Client: My target is a CENP-V/GFA domain-containing protein from Simiduia: MHKSEERTLNRKAECCCGQLSVEVYGEPYLHSICHCSDCKKRTGSAFGISSYFKKDAVIAQSGKTDQYSFYHKEKNHEQIRHFCSSCGTTLYWYVSSFPDLVGIAGGCFIEDSLGEPTYSISHGGKLPWVRISEDIETNA

The starting binder is this nanobody: EVQLVESGGGLVQAGGSLRLFCAASGFTLDDEPVAWLRQAPGKRREWVALIITPNYIEYADSVKDRFTISRDNAKNTVSLQMNSLKPEDTAIYFCARYRNAVDRLWGQGTQVTVSS

Modelled complex:
């Protein structure tokens, strides 16, 4: 339908307690599953879901954050994580290799409004019982 | 209209080299995330090289140190230099503007055949 081509897609991600949030327009620029150890530790889970939006797609940000800065050895870049000062959820981050993008935790989008990732990376860290959908490209 | 076209494929002996090109028309490839992927007969399609920003490039472990992805903004192309080719590199190679799942743009692919 022609009207659906022009639909405004606003998406909201929030921390566990709701005080930290970010709202974006449109689709993520990059959307991946990452099995690296840093993403597993960030989430306390089998992998992380990274959705990167252009900074100018950010409509609103609210709430208090604390920051954690580090050098990400596997991705060879500097990263600054913003986590909720109240509940600890890491909601968004900035990486030196993507200066015009903001990374947002894919699992924090409400109403499951984010579509599926394009690719899966860092399979040296992938747990053997995790199966990736055939619609998602993995590394050769 | 918007499209990607691959070229440079062919038949080469093991140990040889090929250079693939991905040319964009109808849009600029500057700062766009671009991937080279490959699909061998009976296998799933897998990415081999990603150039996400000018300063961020990733390679699959199987091609690391043998393949080099590069961007030429003046020609609006991305290329893949493939050195030390092995028979297991035989596949159809695709380039893609490698955004999210709903906004990907694919080329039609170019065959690379590496004979022993």
């Amino acid at each position: 339908m022609h009207k659906s081509e022009e639909r405004t897609l606003n998406r909201k991600a929030e921390c566990c307690c709701g005080q930290l949030s970010v709202e974006v327009y449109g689709e993520p620029y990059l959307h991946s599953i990452c099995h690296c150890s840093d993403c597993k530790k960030r989430t306390g889970s089998a992998f992380g879901i990274s959705s990167y939006f252009k900074k100018d797609a950010v409509i609103a940000q609210s709430g208090k954050t604390d920051q954690y800065s580090f050098y990400h050895k596997e991705k060879n870049h500097e990263q600054i994580r913003h986590f909720c000062s109240s509940c600890g959820t890491t909601l968004y981050w900035y990486v030196s290799s993507f200066p015009d993008l903001v990374g947002i935790a894919g699992g924090c989008f409400i109403e499951d409004s984010l579509g599926e990732p394009t690719y899966s990376i860092s399979h040296g860290g992938k747990l053997p019982w995790v199966r990736i959908s055939e619609d998602i490209e993995t590394n050769a | 209209e918007v499209q990607l076209v691959e070229s440079g494929g062919g038949l080469v002996q093991a140990g040889g080299s090929l250079r693939l090109f991905c040319a964009a028309s109808g849009f600029t490839l500057d700062d766009e995330p671009v991937a080279w992927l490959r699909q061998a007969p009976g296998k799933r399609r897998e990415w081999v090289a990603l150039i996400i920003t000018p300063n961020y490039i990733e390679y699959a472990d199987s091609v690391k140190d043998r393949f080099t992805i590069s961007r030429d903004n003046a020609k609006n192309t991305v290329s893949l230099q493939m050195n030390s080719l092995k028979p297991e590199d035989t596949a159809i190679y695709f380039c893609a503007r490698y955004r999210n799942a709903v906004d990907r743009l694919w080329g039609q692919g170019t065959q690379v055949t590496v004979s022993s």

How does it sit?

Consultant: All structures and binding effects here come from a computer model, not from measurement. Numbering runs sequentially along each chain, without an antibody scheme.

The binder's framework W47 lies against target I121 and E137 to N139, pairing backbones with T138 and A140. Binder R45 and R104 form salt bridges with target E137, which also accepts a hydrogen bond from binder Y98. CDR1 meets target Y29 and L30, CDR2 covers S97 and F98, and CDR3 reaches E27, P28, T118 and Y119.

Client: Is Y56V+A101Y a gain-of-affinity step?

Consultant: No, predicted affinity falls sharply. Binder Y56 in CDR2 originally rests on target S97 and F98, while A101 in CDR3 grazes target E116 and T118. The variant cannot be placed reliably, so its contacts offer no explanation.

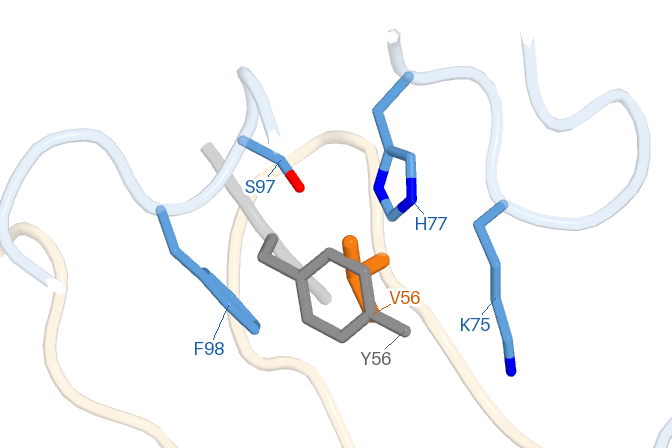
Y56V near target K75, H77, S97 and F98, with the old side chain gray, the new one orange and target residues blue. Only one of the repeated predictions is pictured each time, with dashes for its possible hydrogen bonds; some don't hold up in repeat predictions, and the text doesn't count them.

Client: Does the nanobody bind better with E32Q+Y98H?

Consultant: Yes, it is predicted to bind better, and this becomes the baseline. Binder H98 gives up the hydrogen bond to target E137 but packs against T118 as well as Y119. Binder A35 and W47 also gain contact with Y119, so the smaller ring may let the surfaces settle together. Binder position 32 only brushes target Y29 either way, though removing its charge could contribute.

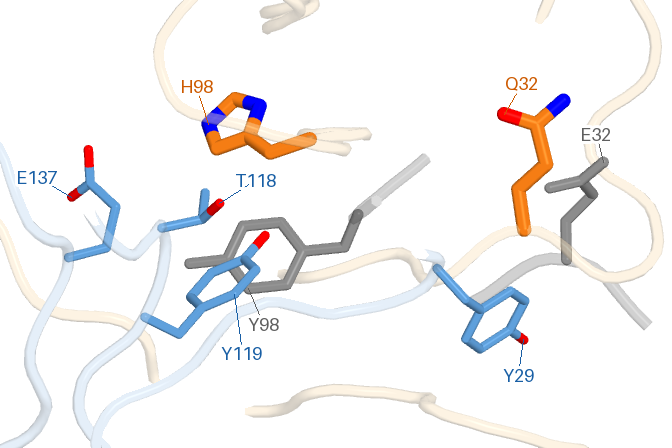
E32Q+Y98H with target Y29, T118, Y119 and E137.

Client: Does A35E+H98L weaken the interaction?

Consultant: Yes, it weakens the modelled interaction. Binder E35 adds a hydrogen bond to target Y119 but brings negative charge close to E137. Binder L98 keeps target Y119 and loses T118. Repulsion and lost packing are both plausible costs.

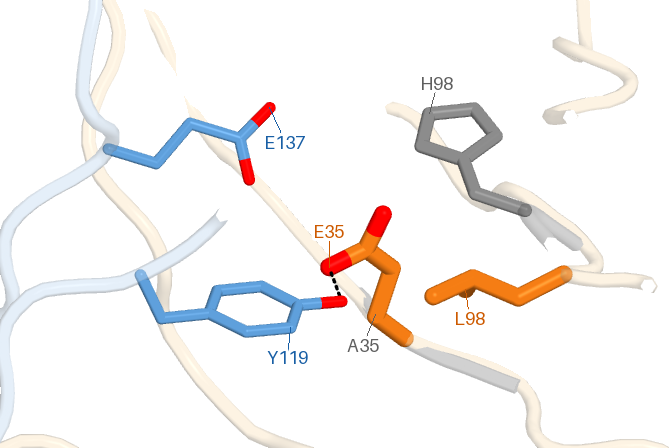
A35E+H98L with target Y119 and E137, the old binder overlaid on the new pose.

Client: Does the P33N+N100T+R104Y variant show enhanced affinity over the baseline?

Consultant: No, predicted affinity is diminished. Binder N33 gains a hydrogen bond to target Y29, but T100 loses one to target E27. Binder Y104 touches target T118 in place of arginine's salt bridge to E137 and hydrogen bond to the D135 backbone, probably a poor trade beside an acidic patch.

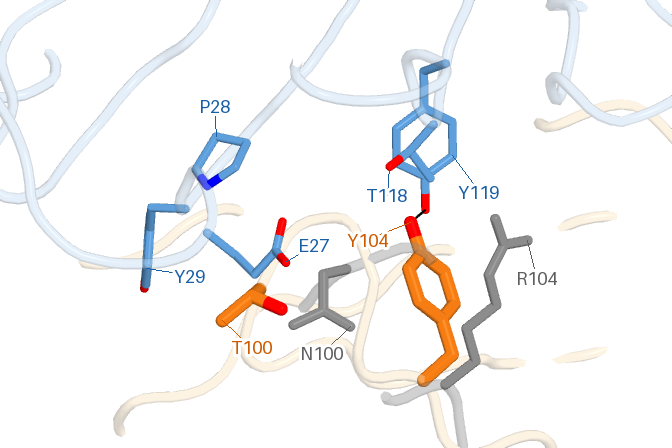
N100T+R104Y with target E27, P28, T118 and Y119, the old binder overlaid on the new pose.

Client: Weaker or stronger: the binder with D31Q+H98Q+N100I?

Consultant: Much weaker, by prediction. Binder position 31 loses its backbone hydrogen bond to target Y29, and Q98 loses target T118. Binder I100 lies against target P28 and H31, but its hydrocarbon side chain cannot replace the hydrogen bond to E27.

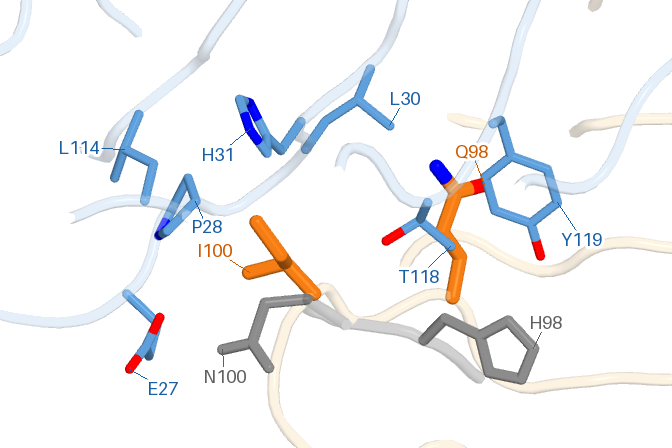
H98Q+N100I with target E27, P28, H31, T118 and Y119.

Client: Does A35V+H98G bring a gain in affinity?

Consultant: No, it greatly reduces computed affinity. Binder V35 still touches target Y119, and G98 forms a backbone hydrogen bond to it. Glycine, however, has no side chain to cover target T118 and Y119, which may leave this patch underfilled.

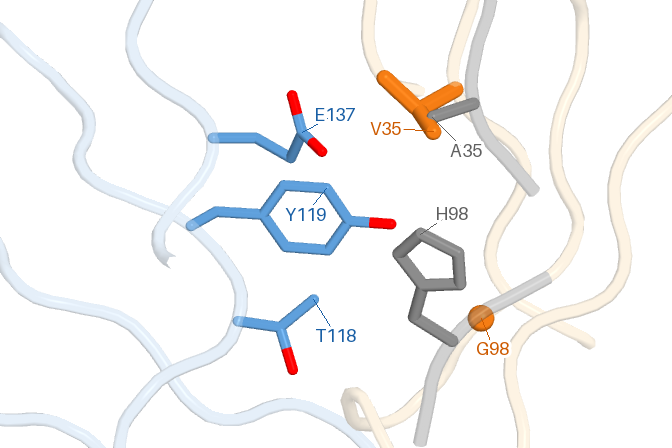
A35V+H98G with target T118, Y119 and E137.

Client: Is binding better with Q32F+H98W+R99K?

Consultant: No, it is predicted to be worse. Binder positions 32 and 99 still only skim the target. Binder W98 keeps target Y119 but exchanges T118 for E137, and binder A35 loses its contact with Y119. The larger ring may fit this space less well.

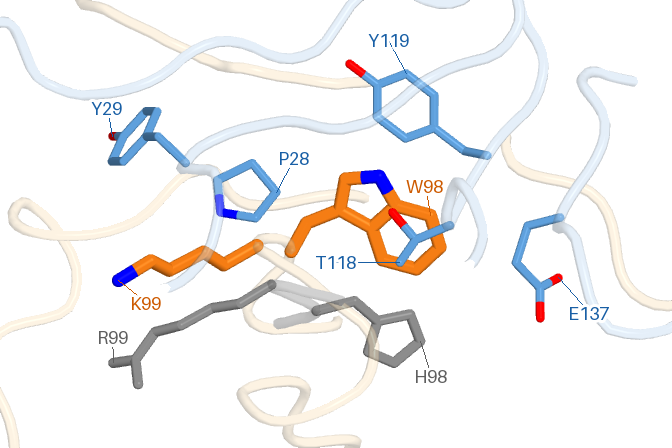
H98W+R99K with target P28, Y29, T118, Y119 and E137.

Client: Does I52V+I57A weaken the interaction?

Consultant: No, the modelled interaction tightens, and both CDR2 substitutions join the baseline. Binder V52 keeps isoleucine's packing against target L30 and F98 and its backbone hydrogen bond to Y29. Binder position 57 has no lasting target contact in either form, so the contacts do not explain the gain.

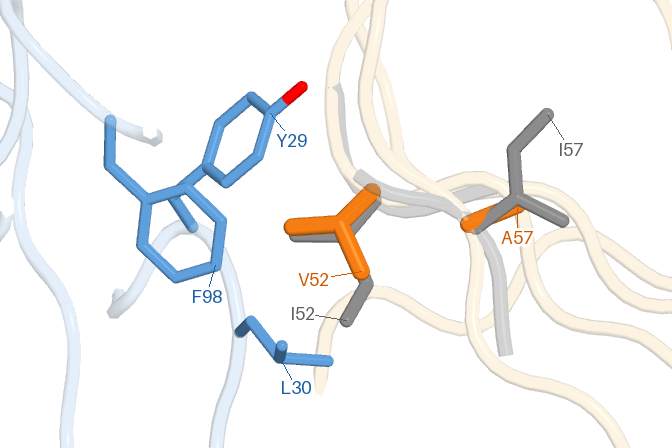
I52V+I57A with target Y29, L30 and F98.

Client: Does T53R+R104Y enhance affinity over that baseline?

Consultant: No, expected affinity is greatly diminished, and no dependable pose emerges. In the baseline, binder T53 touches target F98 and binder R104 pairs with target E137. Crowding at the first site or lost charge at the second could be responsible.

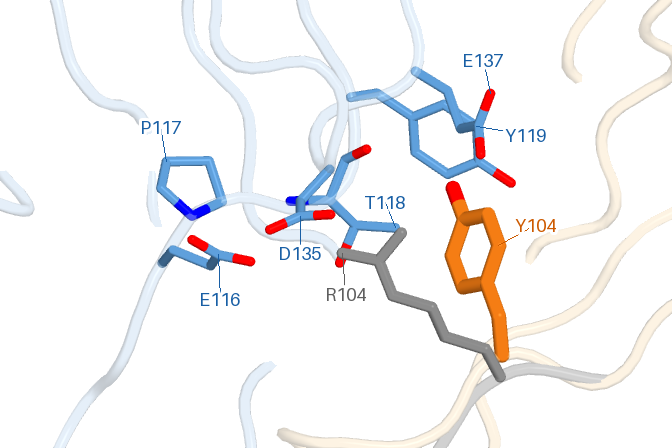
R104Y with target T118, Y119, D135 and E137, the variant overlaid on the earlier pose.

Client: Weaker or stronger with Y56I+R99M+A101L?

Consultant: Far weaker in the prediction. Binder I56 still meets target S97 and F98, M99 engages target Y29 and T118, and position 101 shifts from target E116 to T118 and D135. Elsewhere, binder P33, R44 and E46 lose contacts, suggesting that the local additions disturb the wider fit.

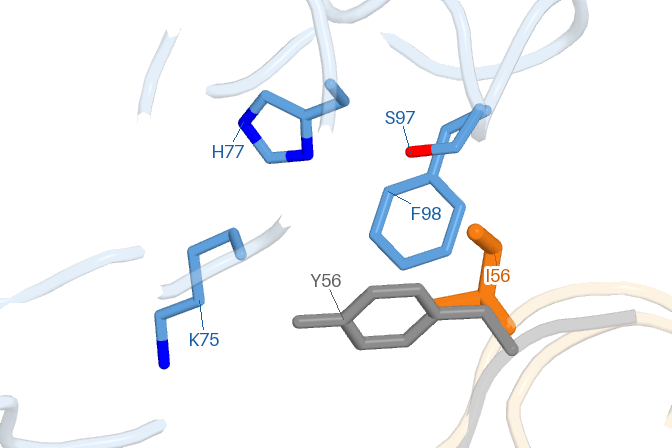
Y56I with target K75, H77, S97 and F98.

Client: Is D31M+P33V a gain-of-affinity step?

Consultant: No, predicted affinity is about the same, so the baseline stays. Binder V33 covers target Y29 and L30 as proline does, consistent with a site that accepts small nonpolar groups. Binder position 31 loses its backbone bond to target Y29, and H98 its packing with target Y119, at no evident net cost.

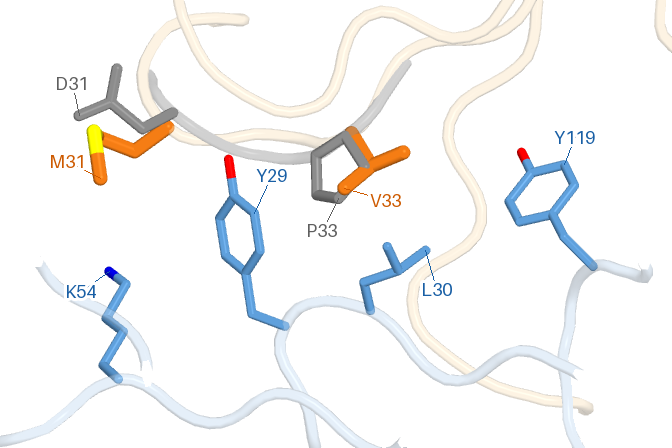
D31M+P33V with target Y29, L30, K54 and Y119.

Client: Does the nanobody bind better with Y56N+A101T?

Consultant: No, modelled binding is worse. Binder T101 touches target E116 just as alanine does, while N56 keeps target F98 but loses S97. Losing tyrosine's broad surface seems the likelier cause, though it is not isolated.

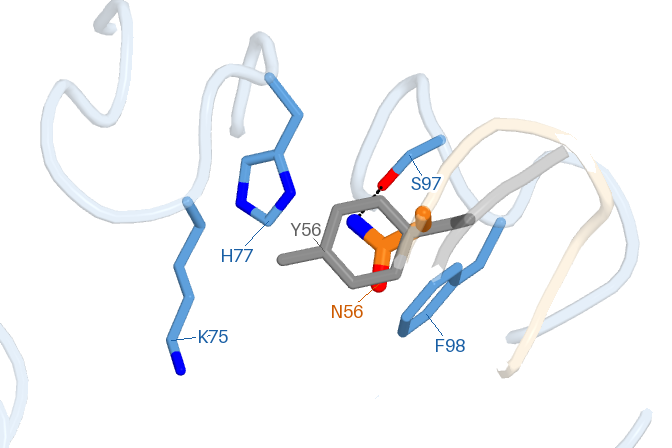
Y56N with target K75, H77, S97 and F98.

Client: Does Q32Y+V52I+T53G weaken the interaction?

Consultant: No, it is predicted to tighten, and all three are carried forward. Binder I52 still covers target L30 and F98, while the backbone hydrogen bond to target Y29 passes from binder position 52 to G53. Threonine's contact with target F98 goes, but binder Y56 now reaches target H77. Glycine may let CDR2 settle differently. Binder position 32 remains at the fringe of target Y29.

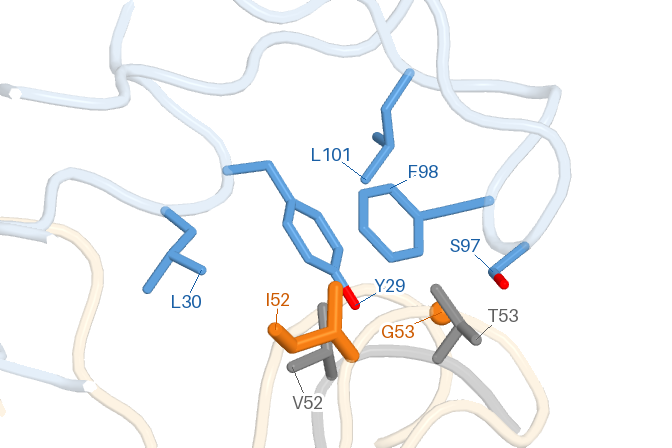
V52I+T53G with target Y29, L30, S97, F98 and L101.

Client: Does the Y56H+H98M+N100T variant show enhanced affinity?

Consultant: No, computed affinity is diminished. Binder H56 hydrogen-bonds to target S97 but loses H77. Binder M98 keeps target T118 and Y119 and adds E137, while T100 rests on target E27 and P28 without asparagine's hydrogen bond. The additions apparently do not repay the losses.

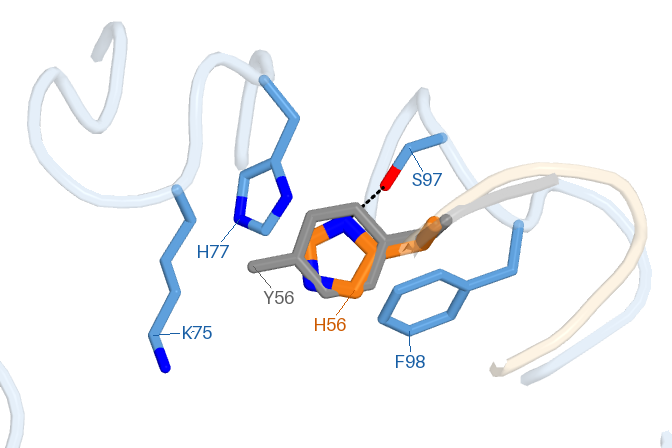
Y56H with target K75, H77, S97 and F98.

Client: Weaker or stronger: D31N+L50F+R99H?

Consultant: Much weaker, as modelled. Neutral binder N31 loses the salt bridge that D31 makes with target K54 in this baseline, and position 50 moves from target Y119 to I121. Binder H99 gains a hydrogen bond to the target P28 backbone, but G53 loses its bond to target Y29. Any of these losses could matter.

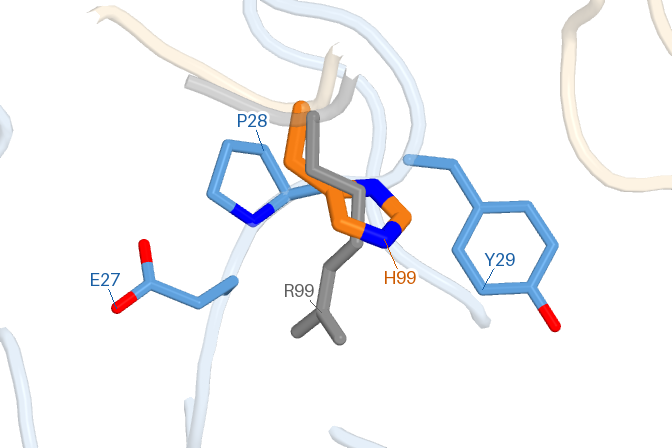
R99H with target E27, P28 and Y29.

Client: Does R99W+N100Y bring a gain in affinity?

Consultant: No, predicted affinity drops steeply. Binder W99 finds no stable partner where arginine makes glancing contacts. Binder Y100 lies against target E27 and Y29 without the hydrogen bond to E27. The salt bridge to target K54 and binder G53's backbone bond also go, so the bulky rings may displace neighboring loops.

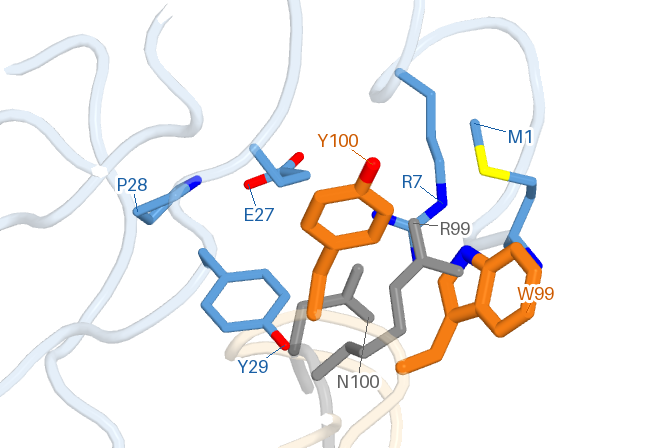
R99W+N100Y with target E27, P28 and Y29, the old binder overlaid on the new pose.

Client: Is binding better with Y56D+N100R?

Consultant: No, it is predicted to be far worse. Binder D56 hydrogen-bonds to target S97 but no longer reaches K75 or H77. Binder R100 makes a salt bridge with target E27 and hydrogen bonds with L114 and T118, yet sits near the target's positive R11. That repulsion, the lost ring and a broken salt bridge to target K54 may outweigh the new bonds.

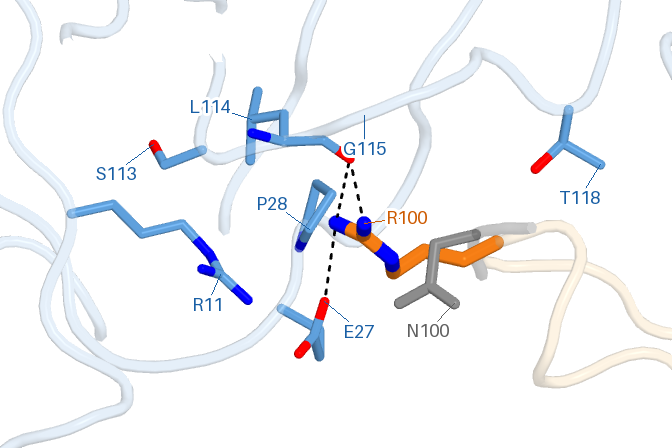
N100R with target R11, E27, P28, L114 and T118.

Client: Does P33N+H98Y+R99K weaken the interaction?

Consultant: Yes, the predicted weakening is large. Binder N33 hydrogen-bonds to target Y29 but leaves L30. Binder Y98 retains target T118 and Y119, and K99 stays marginal. The cost may lie partly elsewhere, since binder D31, G53 and Y56 lose their links to target K54, Y29 and K75, respectively.

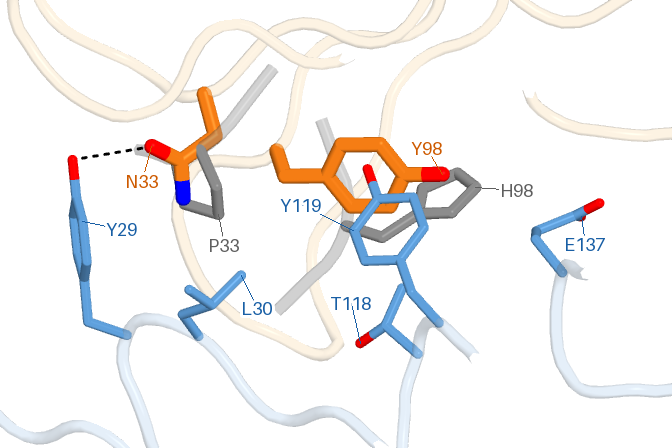
P33N+H98Y with target Y29, L30, T118, Y119 and E137.

Client: Which design comes out best overall?

Consultant: The one carrying E32Y+T53G+I57A+Y98H relative to the start: EVQLVESGGGLVQAGGSLRLFCAASGFTLDDYPVAWLRQAPGKRREWVALIIGPNYAEYADSVKDRFTISRDNAKNTVSLQMNSLKPEDTAIYFCARHRNAVDRLWGQGTQVTVSS

It is predicted to bind far better than the starting nanobody, with a confidently modelled interface.

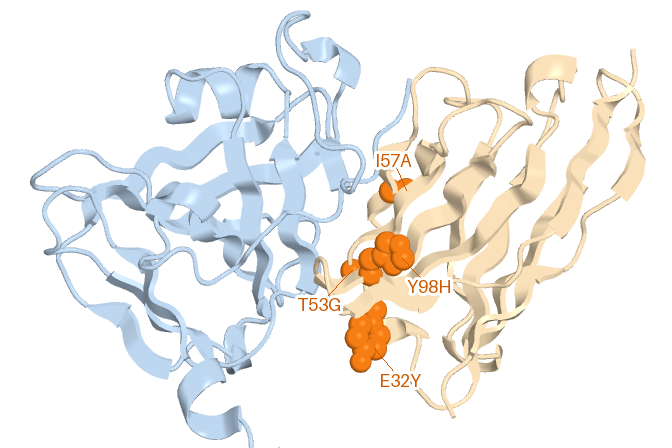
The final complex, target pale blue and binder pale orange, with side chains that differ from the start as orange spheres.

Client: What does this target want from a binder?

Consultant: The predictions favor positive binder residues, R45 and R104, around target E137, with aromatic W47 lying along that stretch. At target Y119 they favor small A35, aliphatic L50 and the compact ring of H98. In CDR2 they favor aliphatic position 52 against target L30 and F98, glycine beside I52, and tyrosine at 56 spanning target K75, H77, S97 and F98. Binder P33 supplies a small nonpolar surface, N100 a neutral hydrogen-bond donor for target E27, and D31 and E58 negative partners for target K54 and K75.

They disfavor placing like charges near target E137 or R11, and every step replacing binder Y56, H98, N100 or R104 fares worse, even when new contacts appear. Because the substitutions always come in groups, and the framework contacts are never substituted, each single-position preference remains an inference.